# Swapping side chains on a nanobody against ribosomal protein bS20

The surface covered by this nanobody was mostly helical, with arginines and lysines lying among leucines, isoleucines and valines, and a short stretch of loop alongside. It belonged to bS20, a protein of the small ribosomal subunit, here from the bacterial candidate phyla. All structures and changes in binding described here were computed predictions, and none was measured.

Target sequence: MPLLKSAKKALRQSVRRRTRNLTRKKAVRDVRIEIRKLVSQGKKKEAEALLPKAYKAFDKAAKRGVIKQNTAARLKSRLTKSLRTTK

Starting nanobody: QVQLQESGGGLVQPGGSLRLSCAASGTPLSDYDLGWYRQAPGKERELVASIFLLGSTEYAESVEGRFTISRDNVKNTLYLQMNSLKPEDTAMYYCRDDLDESWGQGTQVTVSS

This is the structural model for those sequences.
Amino acid sequence: MPLLKSAKKALRQSVRRRTRNLTRKKAVRDVRIEIRKLVSQGKKKEAEALLPKAYKAFDKAAKRGVIKQNTAARLKSRLTKSLRTTK
Amino acid sequence: QVQLQESGGGLVQPGGSLRLSCAASGTPLSDYDLGWYRQAPGKERELVASIFLLGSTEYAESVEGRFTISRDNVKNTLYLQMNSLKPEDTAMYYCRDDLDESWGQGTQVTVSS
């Protein structure tokens, strides 16, 4: 039997949600990796310039439930503190 | 995508020491915030220690001063040095990326006379 219209819509919405969640998780990883790489290259000022981008990625992931709100706040705080104390 | 494998568990006497290993393949561990977790029989998993992307660490109160998390980027391996082990440290130990929702097989630590 073919799927009902409502079941087909629910399936499409489920796939879109998973795709968006994976993208937001990747954005969180990518920006942190970019910051780490700049720090390892001695480019601390360039790494610090990425903090607003990192905060935005953490906040988006928290808003969509990919990470918890407390996790996003902790990630922001720890990333900023770590950059301030790195050479 | 990182693949993590725990090892180094065993049976030790109270007051003894063990070093757990978490070997990674796929990508550098330096790209991740990582943690050691443990689960005792009949209990929920709990975070034991974390090491963050730029090197800072955090510990559960129950293990602070006794356990040390570290990362060797050359060997691409995460470690947990466990000293002054107590029977209540008996558990299955797991390493995990902070954004991952899956668990490996773990490595068993048993502290018993």
């Amino acid at each position: 039997m073919p799927l009902l219209k409502s079941a087909k819509k629910a399936l499409r919405q489920s796939v879109r949600r998973r795709t968006r969640n994976l993208t937001r998780k990747k954005a969180v990883r990518d920006v942190r990796i970019e910051i780490r790489k700049l720090v390892s290259q001695g480019k601390k000022k360039e790494a610090e310039a990425l903090l607003p981008k990192a905060y935005k990625a953490f906040d988006k992931a928290a808003k969509r439930g990919v990470i918890k709100q407390n996790t996003a706040a902790r990630l922001k705080s720890r990333l900023t503190k770590s950059l301030r104390t790195t050479k | 995508q990182v693949q993590l494998q725990e090892s180094g568990g065993g049976l030790v006497q109270p007051g003894g020491s063990l070093r757990l290993s978490c070997a990674a393949s796929g990508t550098p561990l330096s790209d991740y915030d990582l943690g050691w977790y443990r689960q005792a029989p009949g209990k929920e998993r709990e975070l034991v220690a974390s090491i963050f992307l730029l090197g800072s660490t955090e510990y559960a109160e129950s293990v602070e001063g006794r356990f040390t998390i570290s990362r060797d980027n050359v060997k691409n391996t995460l470690y947990l040095q466990m000293n002054s082990l107590k029977p209540e440290d008996t558990a299955m130990y797991y390493c995990r990326d902070d954004l991952d929702e899956s668990w490996g097989q773990g490595t068993q630590v048993t502290v018993s006379s």

In the starting model, the binder's CDR1 and CDR3 loops met the target between K25 and R36, while CDR2 reached from that helix across to the one carrying R78, S82 and L83. Each mutant made one swap in the running best, which was initially the starting nanobody.

1. D33Y, in CDR1, was predicted to impair binding. The aspartate had formed a salt bridge with target R32, and with tyrosine in its place the nanobody could not be positioned reliably. Losing the negative charge opposite that arginine was a likely cause, and the swap was dropped.

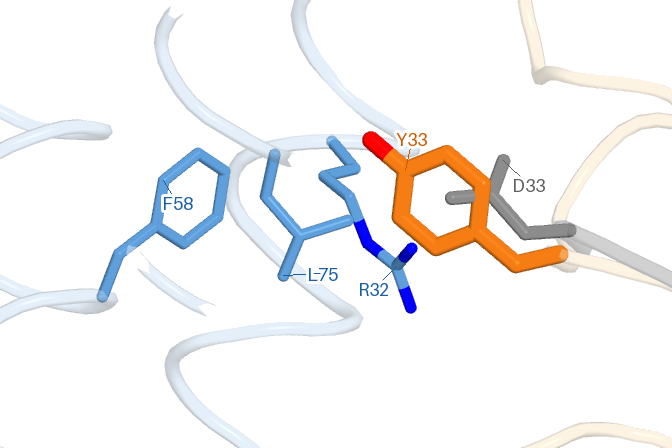
D33Y overlaid on the earlier design's pose, with the old side chain in gray, the new one in orange and target R32, F58 and L75 in blue. Throughout, dashed lines are the polar contacts of just the one model drawn; some don't hold up in repeat predictions, and the text doesn't count them.

2. The CDR2 swap L54Y was predicted to be damaging. Leucine had rested against target R36, V39, S82 and L83, a partly hydrophobic patch spanning both helices. The mutant gave no trustworthy model of the complex, perhaps because a long, rigid ring with a polar tip fitted poorly there. Leucine stayed.

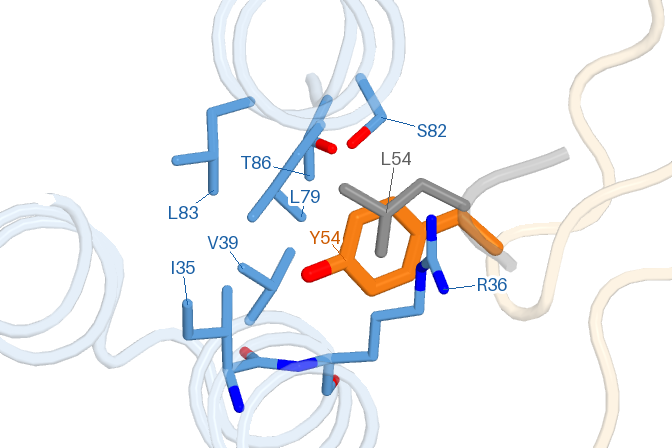
L54Y among target I35, R36, V39, L79, S82 and L83.

3. In CDR3, L99Y was predicted to be tolerated, leaving binding about the same. Leucine had touched target V28 and made a backbone hydrogen bond to K25. Tyrosine kept V28, reached target I67 and hydrogen-bonded to R32 instead of K25. Meanwhile, the salt bridge to target R29 passed from binder D97 to D31. These exchanges seemed to cancel out, and the running best did not change.

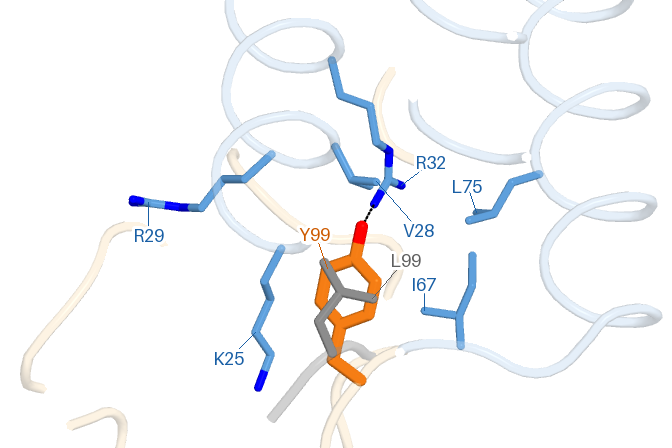
L99Y with target K25, V28, R29, R32, I67 and L75.

4. At the same position, L99D was predicted to impair binding. Leucine's contacts with target K25 and V28 gave way to an uncertain binding arrangement. An acid can look attractive beside so basic a protein, but aspartate is costly to strip of water and was probably a poor neighbor for the valine. It was not kept.

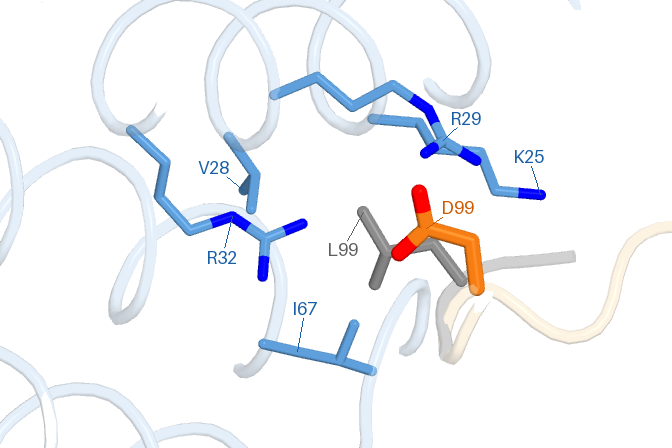
L99D superimposed on the earlier design's pose, near target K25, V28, R29, R32 and I67.

5. F52K, in CDR2, was predicted to be damaging. The phenylalanine ring had lain against target R78, whereas the lysine mutant had no dependable placement on the target. Repulsion between lysine and arginine was a plausible reason, and the starting nanobody remained the running best.

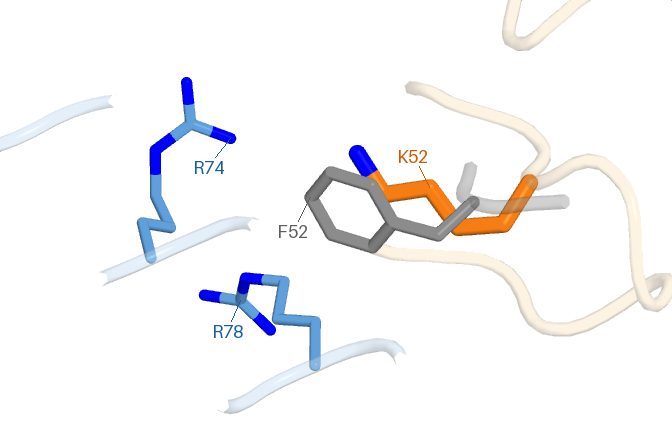
F52K beside target R74 and R78.

6. Swapping leucine for its isomer, L54I, was predicted to be neutral. Isoleucine held on to target R36, S82 and L83 and exchanged V39 for I35. The patch apparently accepted either branching pattern in a hydrophobic side chain of this size. With nothing gained, leucine was retained.

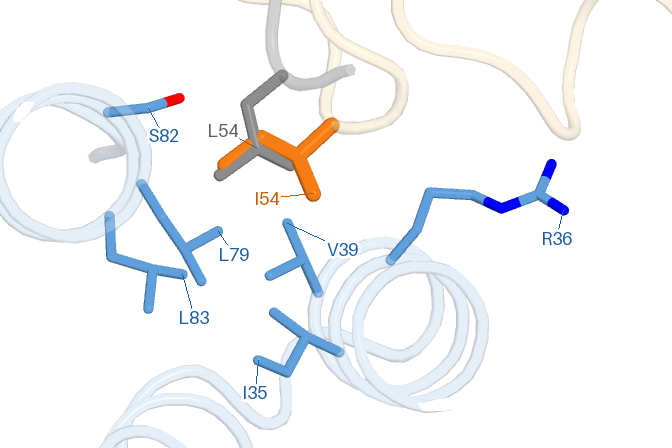
L54I with target I35, R36, V39, L79, S82 and L83.

7. Next door in CDR2, L53F was predicted to improve binding greatly. Leucine had leaned on target R32 and R36, while phenylalanine lay against R32, I35 and L79. Binder L54 also picked up target I35 and let go of S82. The larger ring seemed to reach past the arginines to hydrophobic surface on both helices, where burying nonpolar atoms should be favorable. This mutant became the running best.

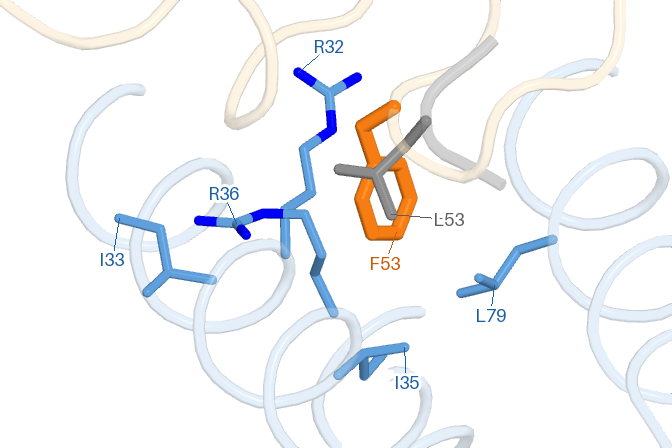
L53F among target R32, I33, I35, R36 and L79.

8. S56F, also in CDR2, was predicted to impair binding. Serine had made no consistent contact with the target, and the new ring met target K81. At the same time, binder L54 lost target I35 and returned to S82. The added contact may have come at the expense of a better fit nearby, and serine stayed.

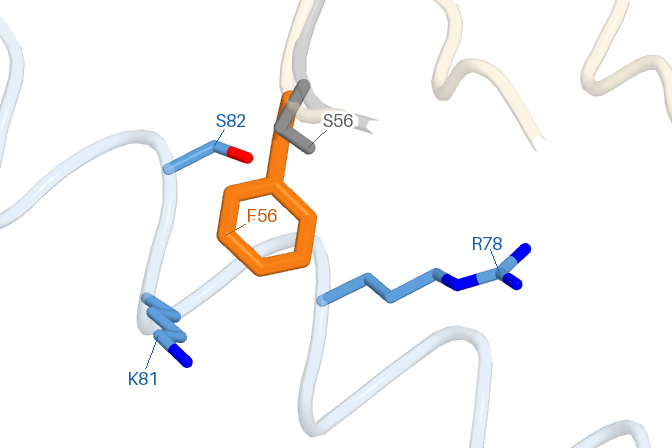
S56F near target R78, K81 and S82.

9. The CDR1 swap D31Q was predicted to be advantageous. Aspartate had touched target I33 and formed a salt bridge with R36. Glutamine gave up the bridge but kept I33, lay along target R29 and hydrogen-bonded to it, and made a backbone hydrogen bond to target R32. Its longer reach and neutral amide apparently served this spot better than a charge did. D31Q joined L53F in the running best.

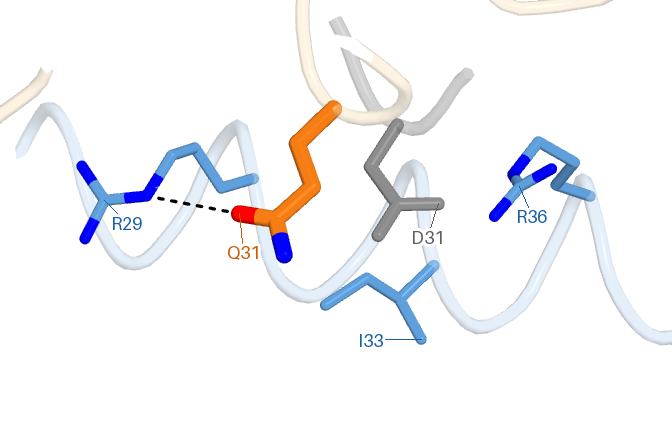
D31Q with target R29, I33 and R36.

10. D33N, another change from acid to amide, was predicted to be severely damaging. Aspartate had paired with target R32 and touched L75, and the asparagine mutant yielded no reliable complex. Because the two side chains are nearly the same shape, the result pointed to charge as the important property at this position. The swap was discarded.

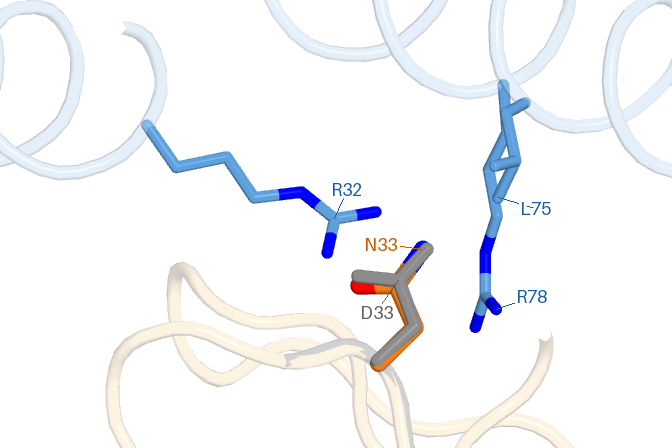
D33N overlaid on the earlier design's pose, with target R32, L75 and R78.

11. E58L, in CDR2, was predicted to impair binding sharply. Glutamate had lain against target R78 and formed a salt bridge with it. Leucine could offer nonpolar surface but nothing to balance the arginine's charge, which probably explained why the mutant's position on the target became uncertain. Glutamate was kept.

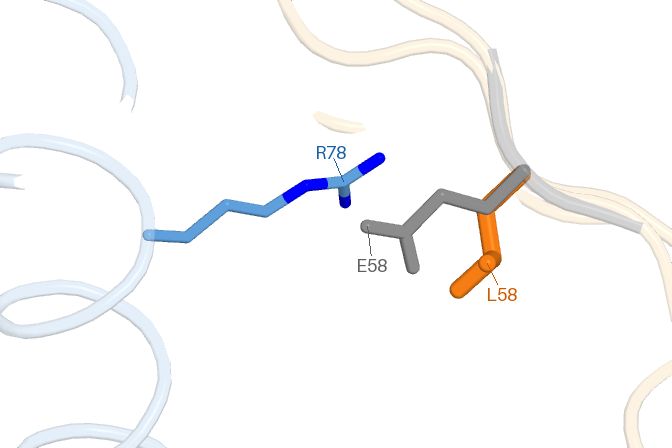
E58L placed on the earlier design's pose, beside target R78.

12. F52N was predicted to improve binding. In the running best, phenylalanine touched target R78, L79 and S82. Asparagine replaced those contacts with a hydrogen bond to S82, while binder D33 gained contact with target L75 and binder L54 with target L83. A small, uncharged polar residue may have let its neighbors settle closer, without the positive charge that lysine had brought. F52N was carried forward with D31Q and L53F.

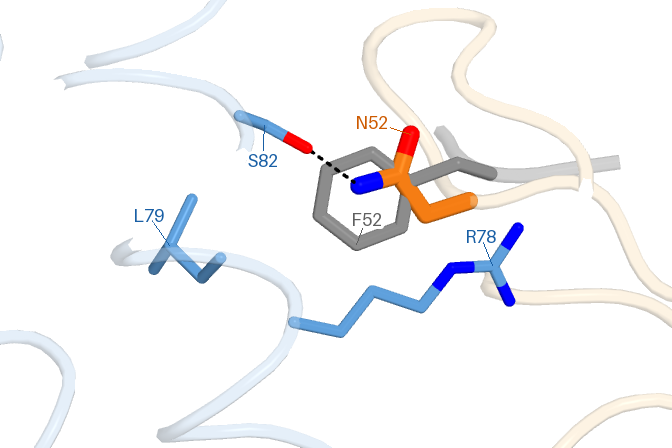
F52N with target R78, L79 and S82.

13. At the start of CDR2, S50I was predicted to be tolerated. Serine had hydrogen-bonded to target R78, which isoleucine only grazed, and the backbone hydrogen bond from binder S56 to that arginine also disappeared. The contacts did not explain why these losses had so little effect. The running best kept its serine.

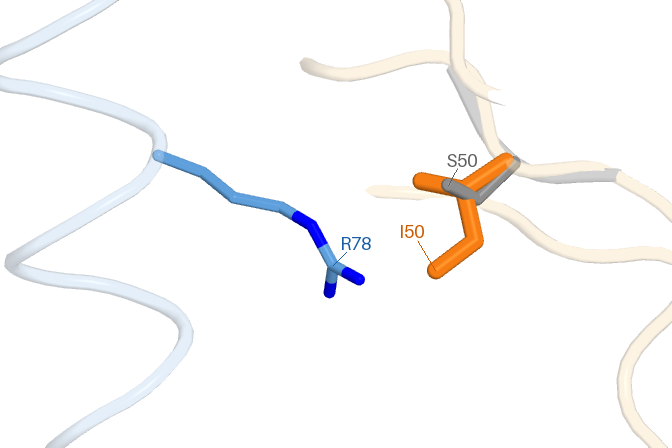
S50I beside target R78.

14. S56R was predicted to leave binding essentially unchanged. Serine's backbone hydrogen bond to target R78 was replaced by contact between the new arginine and target K81. Unlike the rigid phenylalanine tried here, a flexible arginine could perhaps adapt to the space and turn its charge toward water. The swap was not adopted.

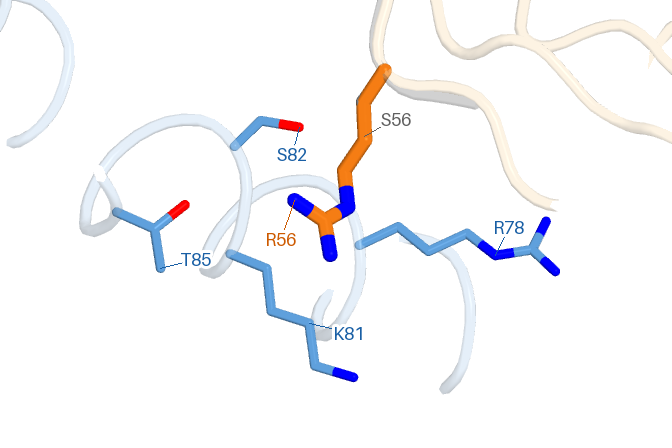
S56R near target R78, K81, S82 and T85.

15. In CDR3, D98N was predicted to be highly damaging. Aspartate had formed a salt bridge with target R32 and rested on L75, but asparagine merely brushed target I67, T71 and L75. Binder Q31 no longer lay along target R29, and binder L99 lost its backbone hydrogen bond to target K25. New contacts from binder D33 to target R32 and binder L99 to target I67 did not compensate. The arginine seemed to need D98 as well as D33, and the aspartate stayed.

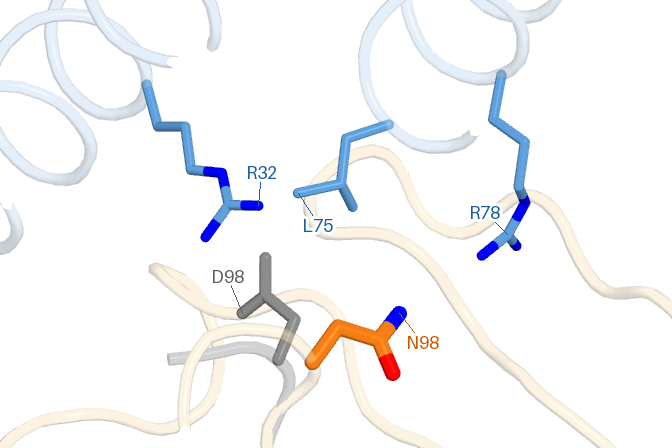
D98N with target R32, L75 and R78.

16. Back in CDR1, D33P was predicted to impair binding severely. The swap removed the side chain that paired with target R32 and touched L75, and no credible binding arrangement emerged. Proline may also have strained the loop, but the feature it shared with tyrosine and asparagine was the missing negative charge. It was set aside.

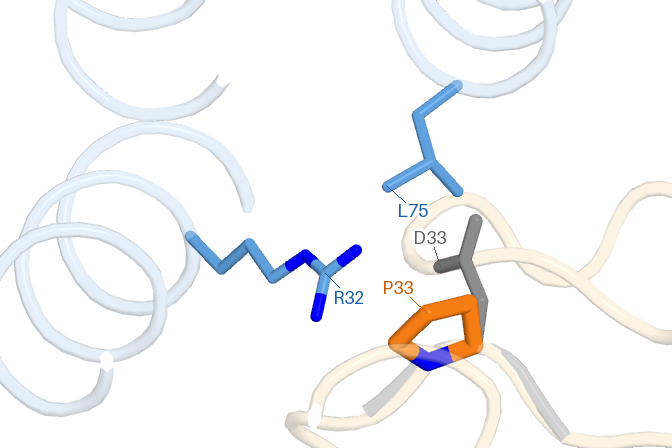
D33P superimposed on the earlier design's pose, with target R32 and L75.

17. L54R was predicted to be very damaging. Leucine had nestled among target I35, R36, V39 and L83, and the arginine mutant could not be placed with any certainty. A long, positive side chain was probably ill suited to a hydrophobic patch bordered by another arginine. The running best was unchanged.

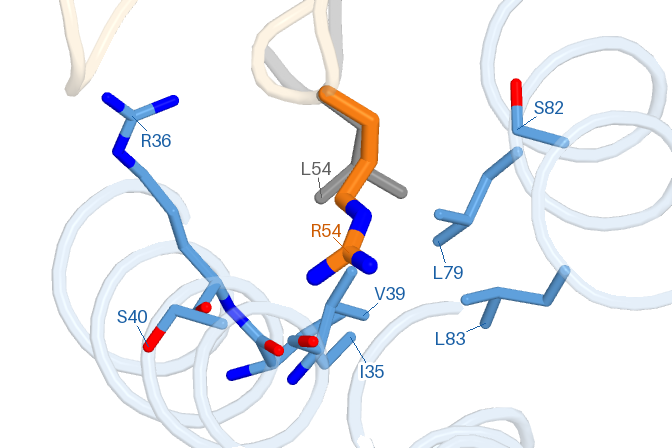
L54R overlaid on the earlier design's pose, among target I35, R36, V39, L79, S82 and L83.

18. L99Y, now made in a running best that carried three swaps, was predicted to impair binding. Leucine had touched target K25 and V28, with a backbone hydrogen bond to K25. Tyrosine still touched K25 but lost that bond and traded V28 for target V66 and I67. Elsewhere, binder Q31 parted from target I33, binder Y32 from target R29, and binder S56 from target R78. A swap tolerated in the starting nanobody thus seemed to unsettle the revised interface, and leucine was retained.

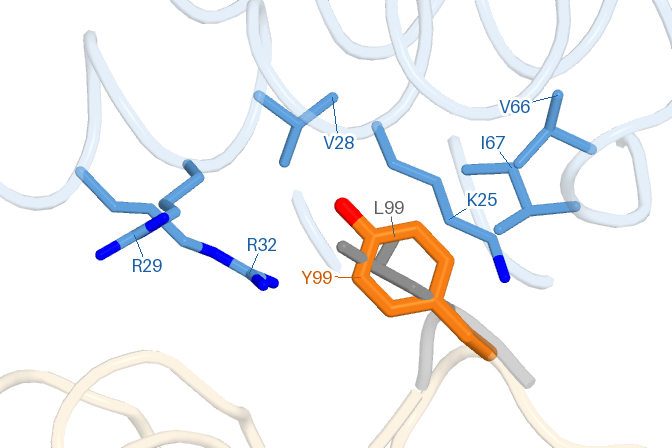
L99Y with target K25, V28, R29, R32, V66 and I67.

The best design overall combined D31Q, F52N and L53F. It was predicted to bind far better than the starting nanobody, and its interface was modelled with confidence.

Final nanobody: QVQLQESGGGLVQPGGSLRLSCAASGTPLSQYDLGWYRQAPGKERELVASINFLGSTEYAESVEGRFTISRDNVKNTLYLQMNSLKPEDTAMYYCRDDLDESWGQGTQVTVSS

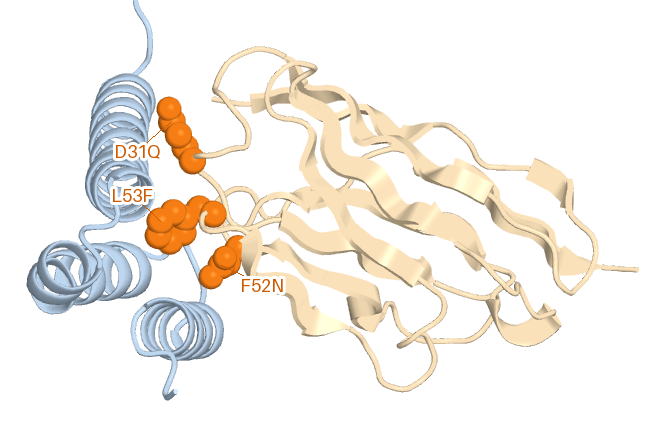
The whole final complex, with the target in pale blue, the binder in pale orange and the side chains changed by D31Q, F52N and L53F as orange spheres.

Against this target, the predictions favored acids at particular sites: binder D33 and D98 facing target R32, and binder E58 facing target R78. Every replacement tried at those positions was predicted to be damaging, even asparagine for aspartate. Negative charge was not favored everywhere, however. Binder position 31 did better with glutamine against target R29 and I33, and position 99 with leucine against target V28.

Between the helices, the predictions favored phenylalanine at binder position 53, reaching target I35 and L79, and a medium-sized aliphatic residue, leucine or isoleucine, at 54. Beside them, position 52 did best with a small, neutral asparagine hydrogen-bonded to target S82. Positions 50 and 56 allowed some variation without benefit. Apart from losing the key acids, the changes the predictions advised against were positive charge at binder positions 52 and 54, aspartate at 99, and bulky rings at 54, at 56 and, once the other swaps were in place, at 99.